Nanobody edits at an aromatic and charged site on CbpM

This site on the chaperone modulatory protein CbpM from Paucimonas lemoignei asked a binder to cover greasy side chains while accommodating nearby charges of both signs. Tryptophans, a tyrosine, a leucine and an isoleucine shared the surface with two acidic residues and an arginine.

Target sequence: MVNVADWLWLNDEGFCSAQHLLEYSGLAADELDDLVENGVITPIDKTSRPQSFQLHYISVARLARRLRDDFELDRRGITLAMTLINRINELESERNRLRARLIHNRANYG

Starting nanobody: QVQLVESGGGLVQAEGSLRLSCLVSGDVSNFDVMGWYRQAPGKQREFVARIIDDDIIVYADSVRGRFTISKDNSKKTLYLQMGSLQPEDTAVYYCRLYSRRSYWGQGTQVTVSS

The predicted pose of the binder on its target:
Amino acid sequence: MVNVADWLWLNDEGFCSAQHLLEYSGLAADELDDLVENGVITPIDKTSRPQSFQLHYISVARLARRLRDDFELDRRGITLAMTLINRINELESERNRLRARLIHNRANYG
Amino acid sequence: QVQLVESGGGLVQAEGSLRLSCLVSGDVSNFDVMGWYRQAPGKQREFVARIIDDDIIVYADSVRGRFTISKDNSKKTLYLQMGSLQPEDTAVYYCRLYSRRSYWGQGTQVTVSS
Repeated sequence: MVNVADWLWLNDEGFCSAQHLLEYSGLAADELDDLVENGVITPIDKTSRPQSFQLHYISVARLARRLRDDFELDRRGITLAMTLINRINELESERNRLRARLIHNRANYG
Repeated sequence: QVQLVESGGGLVQAEGSLRLSCLVSGDVSNFDVMGWYRQAPGKQREFVARIIDDDIIVYADSVRGRFTISKDNSKKTLYLQMGSLQPEDTAVYYCRLYSRRSYWGQGTQVTVSS
């Protein structure tokens, strides 16, 4: 009835395939491959075939496509832009974690 | 930090309608991918509907044509309009935010009497 890829798309896990990422984002296969190789988009299990991805990566891939089109980026430009955005998000997450610890410590001693 | 709170559940007669709401609160920068799930007593939780970037919408076959998912980004609220309700739709309905990890609401009970 429903093949494994469709099951992942529709069920509790909410995962998608590389084909879903391409179809819903508009990226070319080599552009997506670059993002995966550089760790911007990460499969659930790097050793499993076919690869599966968390659904929020559809939005990440769509952002990459919009940047490609808006700024006429080539493959390397797409990867660079998305790598920098990913790094900014990581740094903001780390900053928020550290701020939460400082607020908690003040509450304990204040 | 991020909280999802469902509301709008209740008791309704068959063929009736309900509108569920899910408010996203806390410091979240991205709620582009959200969905609804449900769990009936003694059954596994099942997918109901998903909305991606406000324009990609997926429904489970059992609810297609009867339920409508939508999202109001300015209110950080996800909706599920449920029509033509049947006793088989009786379940706890859960809201889900798909991020690097999934966030789930506590659920809201929907009971459809015959």

Residues are numbered sequentially along each chain, not by an antibody scheme. Nothing was measured in a laboratory: every structure and effect described here was computed.

At the start, the binder's CDR2 loop lay against target Trp9, Tyr24, Leu55, Ile58, Ser59 and Arg62. Its framework reached target Asn11 and Asp12, and CDR3 met target Asp12, Glu13, Gln54 and Leu55. Each step edited the parent sequence, meaning the best design up to then.

Step 1. V58H replaced a CDR2 valine that rested on target Trp9. The calculation favored the edit, and it entered the parent sequence. Histidine kept the same partner, so its flat ring may simply have fitted the indole better than a branched side chain did.

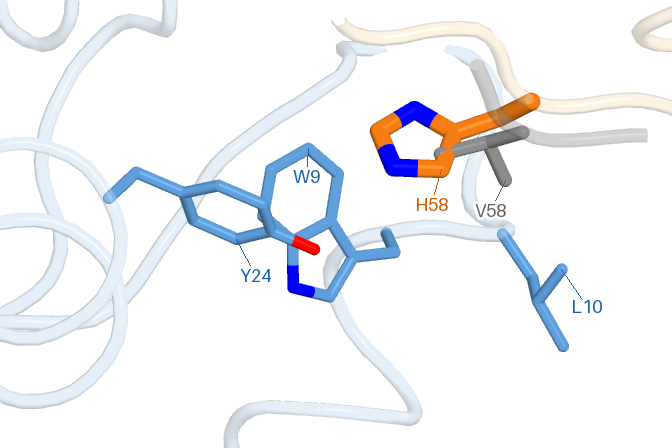
V58H near target Trp9, Leu10 and Tyr24, with the old side chain gray, the new one orange and target residues blue. In every panel, a dashed line is a polar contact in that particular model; the discussion ignores those that don't recur across predictions.

Step 2. R50F in CDR2 came with S99G and R100P in CDR3. Binder Arg50 had lain on target Trp9 and Leu55 and hydrogen-bonded to the Trp9 backbone, Ser99 had grazed target Gln54 and His56, and the Arg100 backbone had bonded to Gln54. The modelled interface improved, and all three edits were kept. Phe50 packed against target Trp7, Asn11 and Leu55, while the Gly99 backbone bonded to target His56 and Pro100 leaned on it. A neutral ring plausibly suited the greasy patch, but this step could not apportion credit.

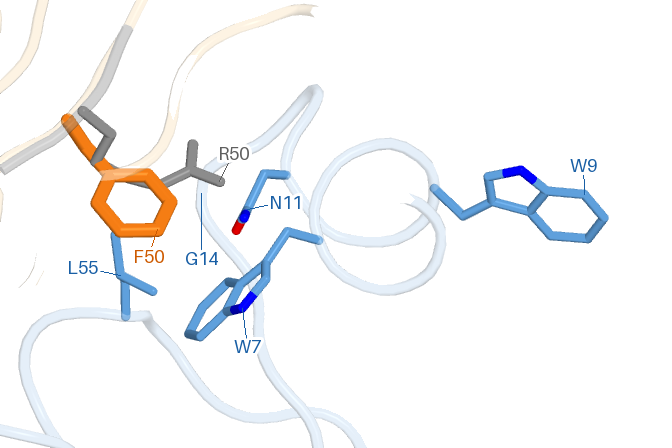
R50F among target Trp7, Trp9, Asn11, Gly14 and Leu55.

Step 3. D27T, H58F and Y98M altered all three CDRs. Binder Asp27 had hydrogen-bonded to target Asn96, His58 had met target Trp7 and bonded to Tyr24, and Tyr98 had covered target Gly14 and Leu55. The variant was predicted to bind more weakly and was dropped. Phe58 touched target Val4 and Tyr24 without a hydrogen bond, and Thr27 and Met98 made only glancing contacts. Any of these losses could have mattered.

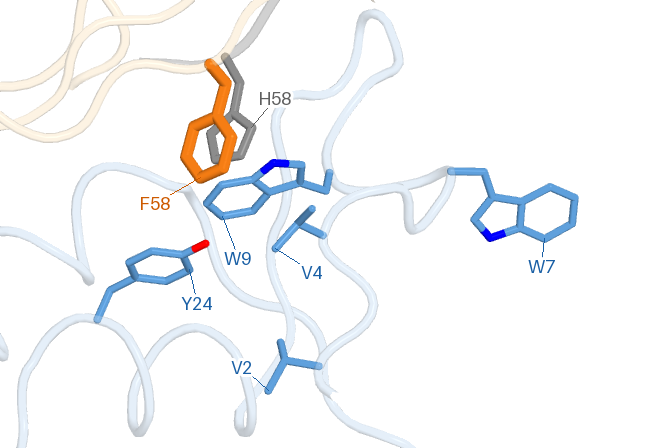
H58F with target Val2, Val4, Trp7, Trp9 and Tyr24.

Step 4. I52M changed the CDR2 residue seated on target Leu55 and Ile58. The modelled interface deteriorated sharply, so isoleucine stayed. In a shifted pose, methionine left Leu55 and lay against target Tyr24, Ile58 and Arg62. Isoleucine's compact, branched shape probably mattered as well as its hydrophobicity.

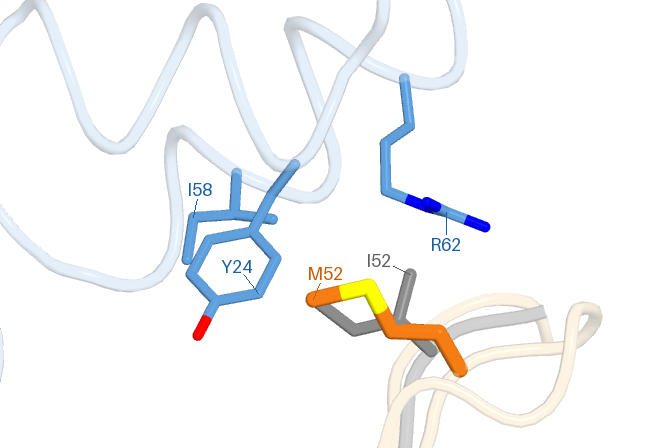
I52M near target Tyr24, Ile58 and Arg62, with the old binder laid onto the new pose.

Step 5. R96K exchanged one positive CDR3 residue for another, where arginine had only brushed target Glu13 and Gly14. This was predicted to be helpful and joined the parent sequence. Lysine formed a salt bridge with Glu13, which also gained a hydrogen bond from binder Tyr37. Binder Phe47 moved onto target Trp9, and binder Asp32 met target Ser59. The smaller charged group apparently fitted better beside the glutamate.

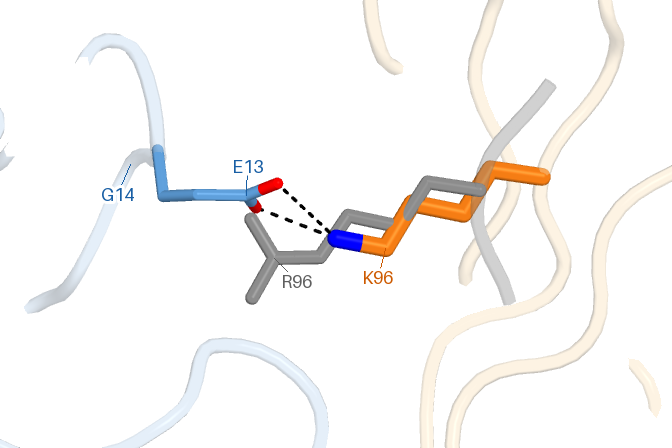
R96K beside target Glu13 and Gly14.

Step 6. I52V, D55E and K96G were combined. Binder Ile52 had packed on target Leu55 and Ile58, while Asp55 and Lys96 had paired with target Arg62 and Glu13, respectively. The calculation strongly disfavored the set, which was discarded. The pose shifted: Glu55 retained its salt bridge, but Val52 kept only Ile58 and Gly96 had no stable partner. Losing the Glu13 pairing was a likely cost, though it was not isolated.

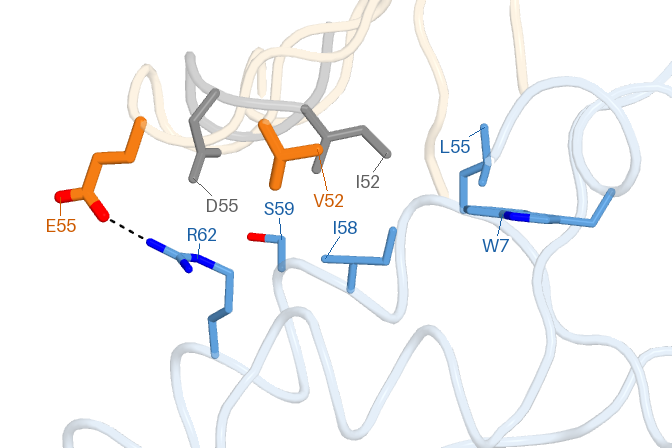
I52V and D55E with target Trp7, Leu55, Ile58, Ser59 and Arg62.

Step 7. D55Y replaced the CDR2 aspartate that formed a salt bridge with target Arg62. Much weaker binding was predicted, and the parent sequence stood. Tyrosine hardly reached the arginine, suggesting that a neutral ring could not stand in for the negative charge.

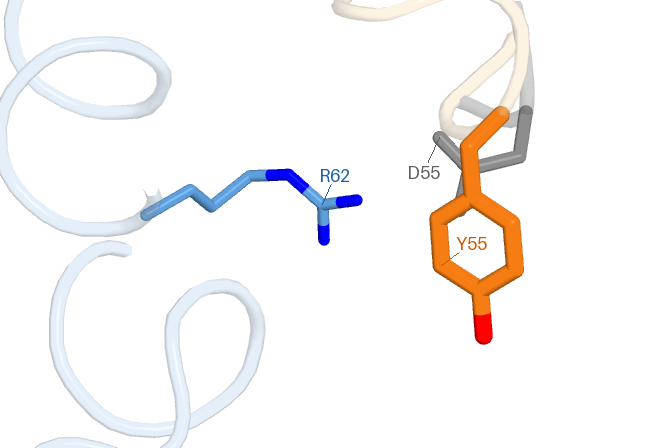
D55Y beside target Arg62.

Step 8. G99S restored serine in CDR3, where glycine now only skimmed target Gln54 and His56. The edit was expected to hurt badly and was set aside. Serine made the same faint contacts, so these did not explain the result. Farther away, the hydrogen bonds from binder Tyr37 to target Glu13 and from the binder Phe47 backbone to target Asp12 disappeared. Glycine may have allowed a loop shape that seated the whole binder better.

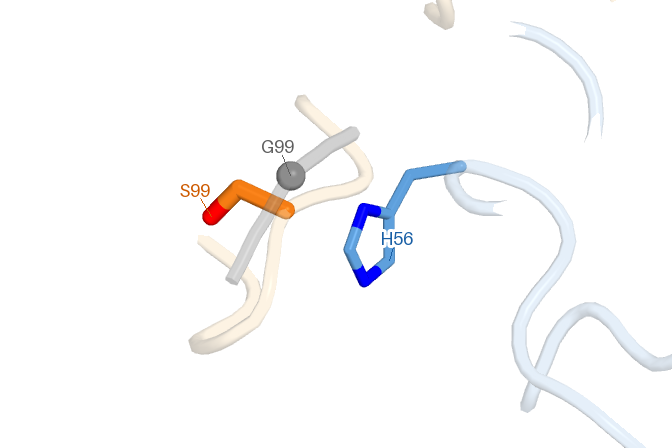
G99S near target His56.

Step 9. D53Y changed a CDR2 aspartate that touched target Ser59 and Arg62, hydrogen-bonding to the first and forming a salt bridge with the second. It was disfavored by the calculation and left out. Tyrosine preserved the packing and the hydrogen bond, which pointed to the missing charge as the likely cost, although binder Ile52 also slipped off target Leu55.

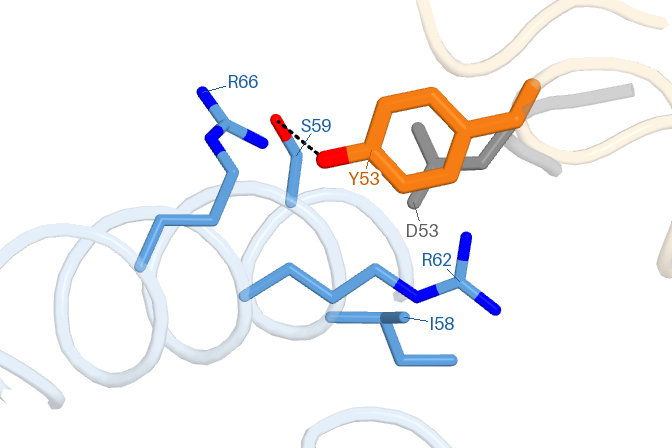
D53Y with target Ile58, Ser59, Arg62 and Arg66.

Step 10. F50W in CDR2 accompanied Y98S and P100T in CDR3. Binder Phe50 had spanned target Trp7, Trp9 and Leu55, Tyr98 had rested on Leu55, and Pro100 on target His56. The modelled interface deteriorated greatly, and none was retained. Trp50 held only Leu55, while Ser98 and Thr100 made marginal contacts. Reduced cover of the hydrophobic patch may have been responsible, but no single edit could be blamed.

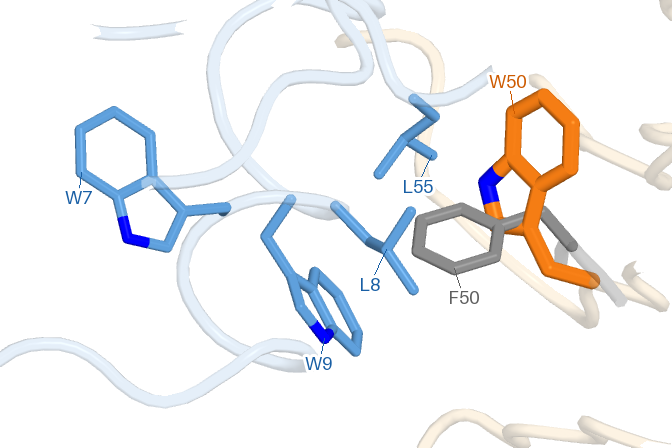
F50W with target Trp7, Leu8, Trp9 and Leu55.

Step 11. D32T, D53P and Y98Q changed one residue in each CDR. Binder Asp32 had touched target Ser59, Asp53 had bonded to Ser59 and Arg62, and Tyr98 had lain on target Leu55. Together they were predicted to be very harmful and were rejected. Thr32 had no lasting contact, Pro53 scarcely met its partners, and Gln98 bonded to the target Gly14 backbone instead. New packing by binder Phe31 on the target helix apparently could not offset the losses.

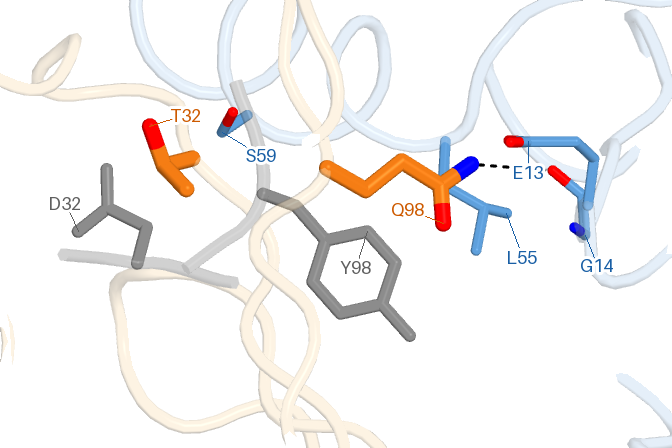
Y98Q and D32T with target Glu13, Gly14, Leu55 and Ser59.

Step 12. P100R returned arginine to the CDR3 position where proline leaned on target His56. The edit was predicted to be harmless but no improvement, so proline remained. Arginine bonded to His56 through its backbone and formed a salt bridge with target Glu90. That pair may have been too exposed to water to add much.

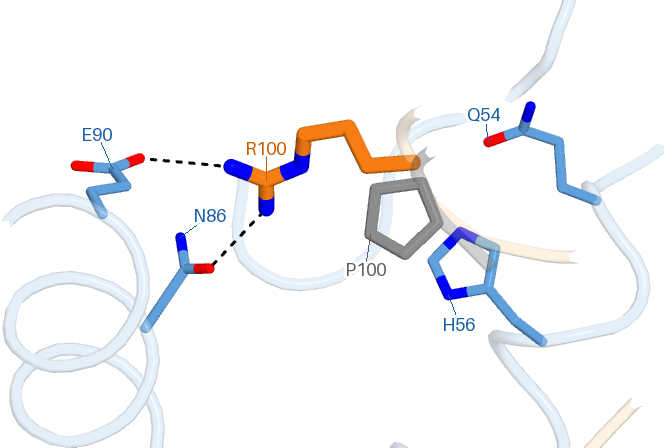
P100R with target Gln54, His56, Asn86 and Glu90.

Step 13. V33I added one carbon to a CDR1 residue lying against target His56. The variant was predicted to bind far more weakly, and valine was kept. Isoleucine touched both target Leu55 and His56, but the pose shifted and the binder's Tyr37 and Phe47 lost their hydrogen bonds. There was probably no room for the extra bulk.

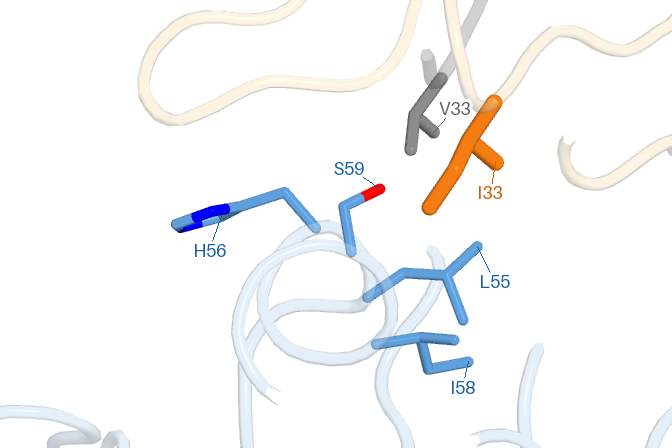
V33I with target Leu55, His56, Ile58 and Ser59.

Step 14. G99Q put a long polar side chain on the CDR3 glycine that lightly touched target Gln54 and His56. The calculation disfavored it, and glycine stayed. Direct contacts were unchanged, but the same two framework hydrogen bonds were lost. Since glutamine cost less than the smaller serine, glycine's backbone freedom seemed a better explanation than size alone.

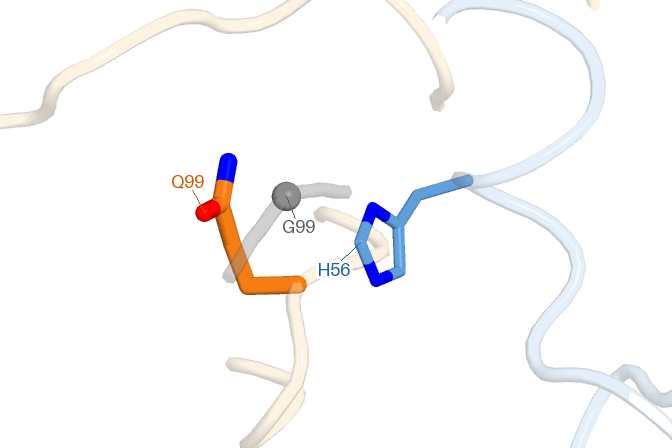
G99Q near target His56.

Step 15. Y98W enlarged the CDR3 ring that rested on target Leu55. This was expected to hurt and was not adopted. Tryptophan still packed on Leu55, but the framework hydrogen bonds to target Asp12 and Glu13 broke. The wider ring may have nudged the binder out of register.

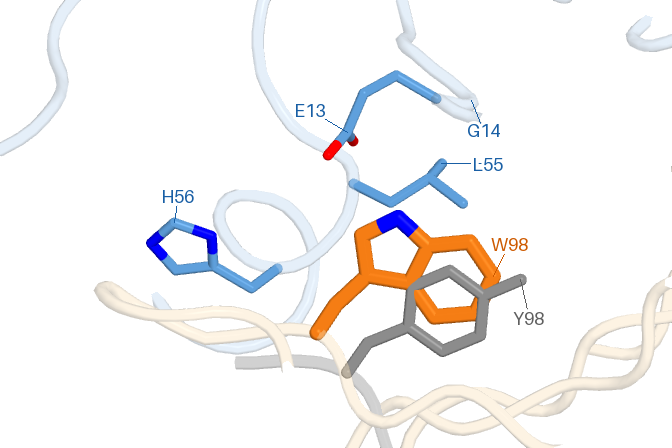
Y98W with target Glu13, Gly14, Leu55 and His56.

Step 16. F50V shrank the CDR2 residue that bridged target Trp7, Trp9 and Leu55. The modelled interface deteriorated, leaving the parent sequence unchanged. Valine made no persistent contact and was presumably too short to reach the patch.

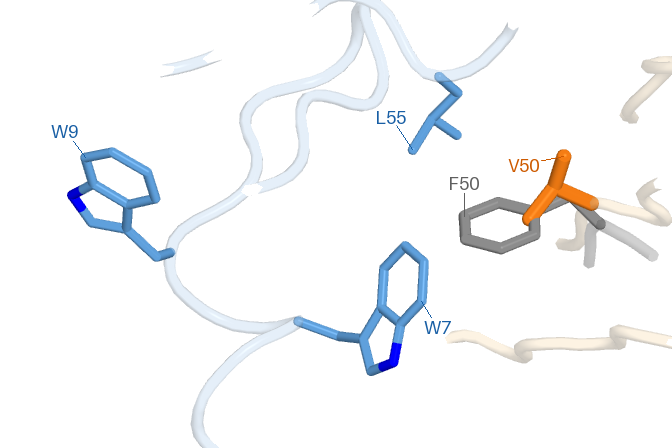
F50V with target Trp7, Trp9 and Leu55.

Step 17. F50L placed leucine where the binder's phenylalanine touched target Trp7, Trp9 and Leu55. Weaker binding was predicted, so phenylalanine remained. Leucine reached Trp7 and Leu55 but missed Trp9. Taken with valine, this suggested that the breadth of the phenyl ring was needed to meet all three.

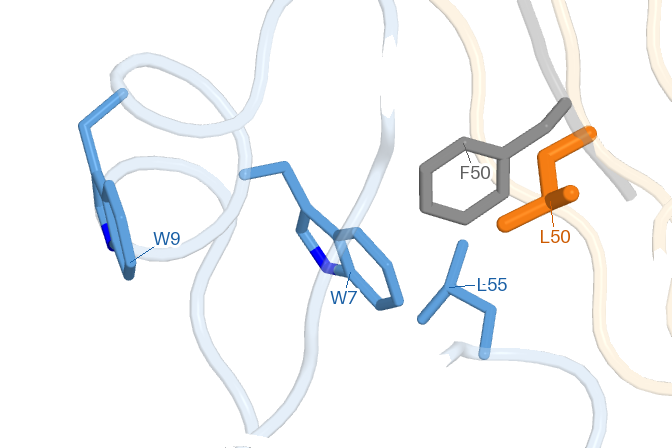
F50L with target Trp7, Trp9 and Leu55.

Step 18. P100G removed the CDR3 proline ring from its place against target His56. The calculation was essentially indifferent, and the parent sequence was retained. Glycine only brushed target Gln54 and His56. With arginine also tolerated, this side chain seemed to contribute little.

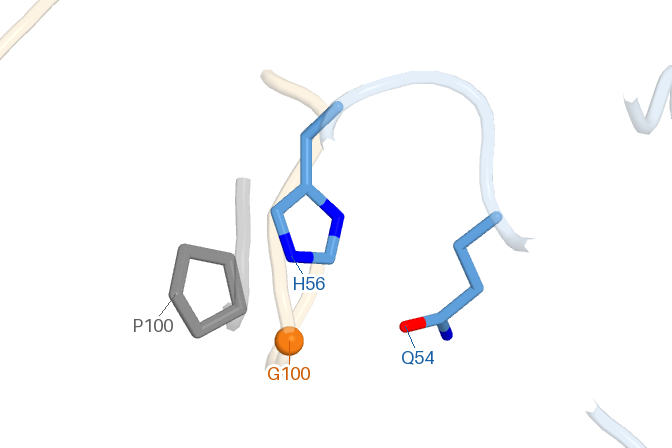
P100G near target Gln54 and His56.

Step 19. I52W introduced a large ring where the CDR2 isoleucine sat on target Leu55 and Ile58. It was predicted to be severely harmful and was discarded. No reliable bound arrangement emerged, so no new contacts could be assigned. As with methionine, a poor fit to the space against the target helix was the likely cause.

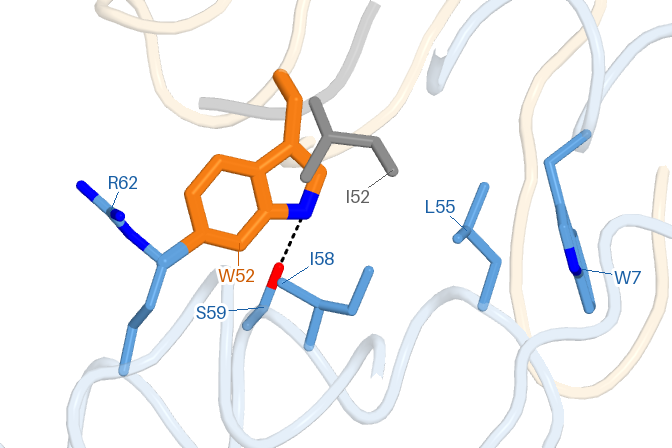
I52W with target Trp7, Leu55, Ile58, Ser59 and Arg62.

The best design was the one reached in step 5, carrying R50F, V58H, R96K, S99G and R100P. It had a confidently modelled interface and was predicted to bind much more tightly than the starting nanobody.

Final sequence: QVQLVESGGGLVQAEGSLRLSCLVSGDVSNFDVMGWYRQAPGKQREFVAFIIDDDIIHYADSVRGRFTISKDNSKKTLYLQMGSLQPEDTAVYYCKLYGPRSYWGQGTQVTVSS

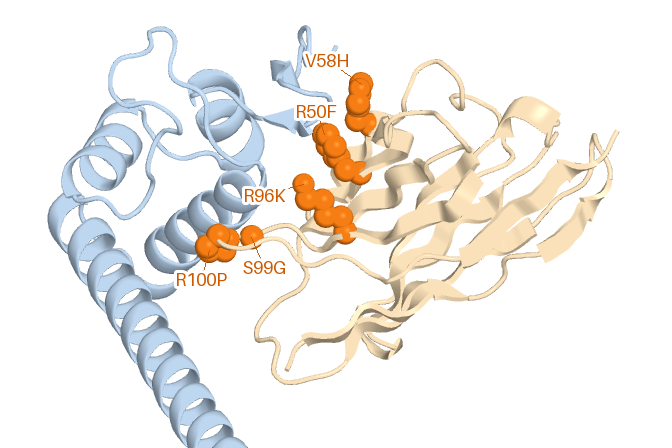
The final complex, with the target pale blue, the binder pale orange and side chains that differ from the start as orange spheres.

Against this target, the predictions favored closely fitted hydrophobic cover flanked by matched charges. On the binder, that meant Phe50 across target Trp7, Trp9 and Leu55, His58 against the two tryptophans, Ile52 on target Leu55 and Ile58, and Tyr98 on Leu55. Target Arg62 was best served by acidic residues at binder positions 53 and 55, and target Glu13 by binder Lys96 with support from Tyr37. Near target His56, the predictions favored a small valine at binder position 33 and glycine at 99, while position 100 accepted proline, arginine or glycine.

The calculation argued against enlarging binder residues 33, 52 or 98, shrinking Phe50, adding a side chain at 99, or trading either acid for tyrosine. Many disfavored variants gained contacts while losing the framework hydrogen bonds to target Asp12 and Glu13, so the predictions favored preserving the overall fit over adding isolated contacts.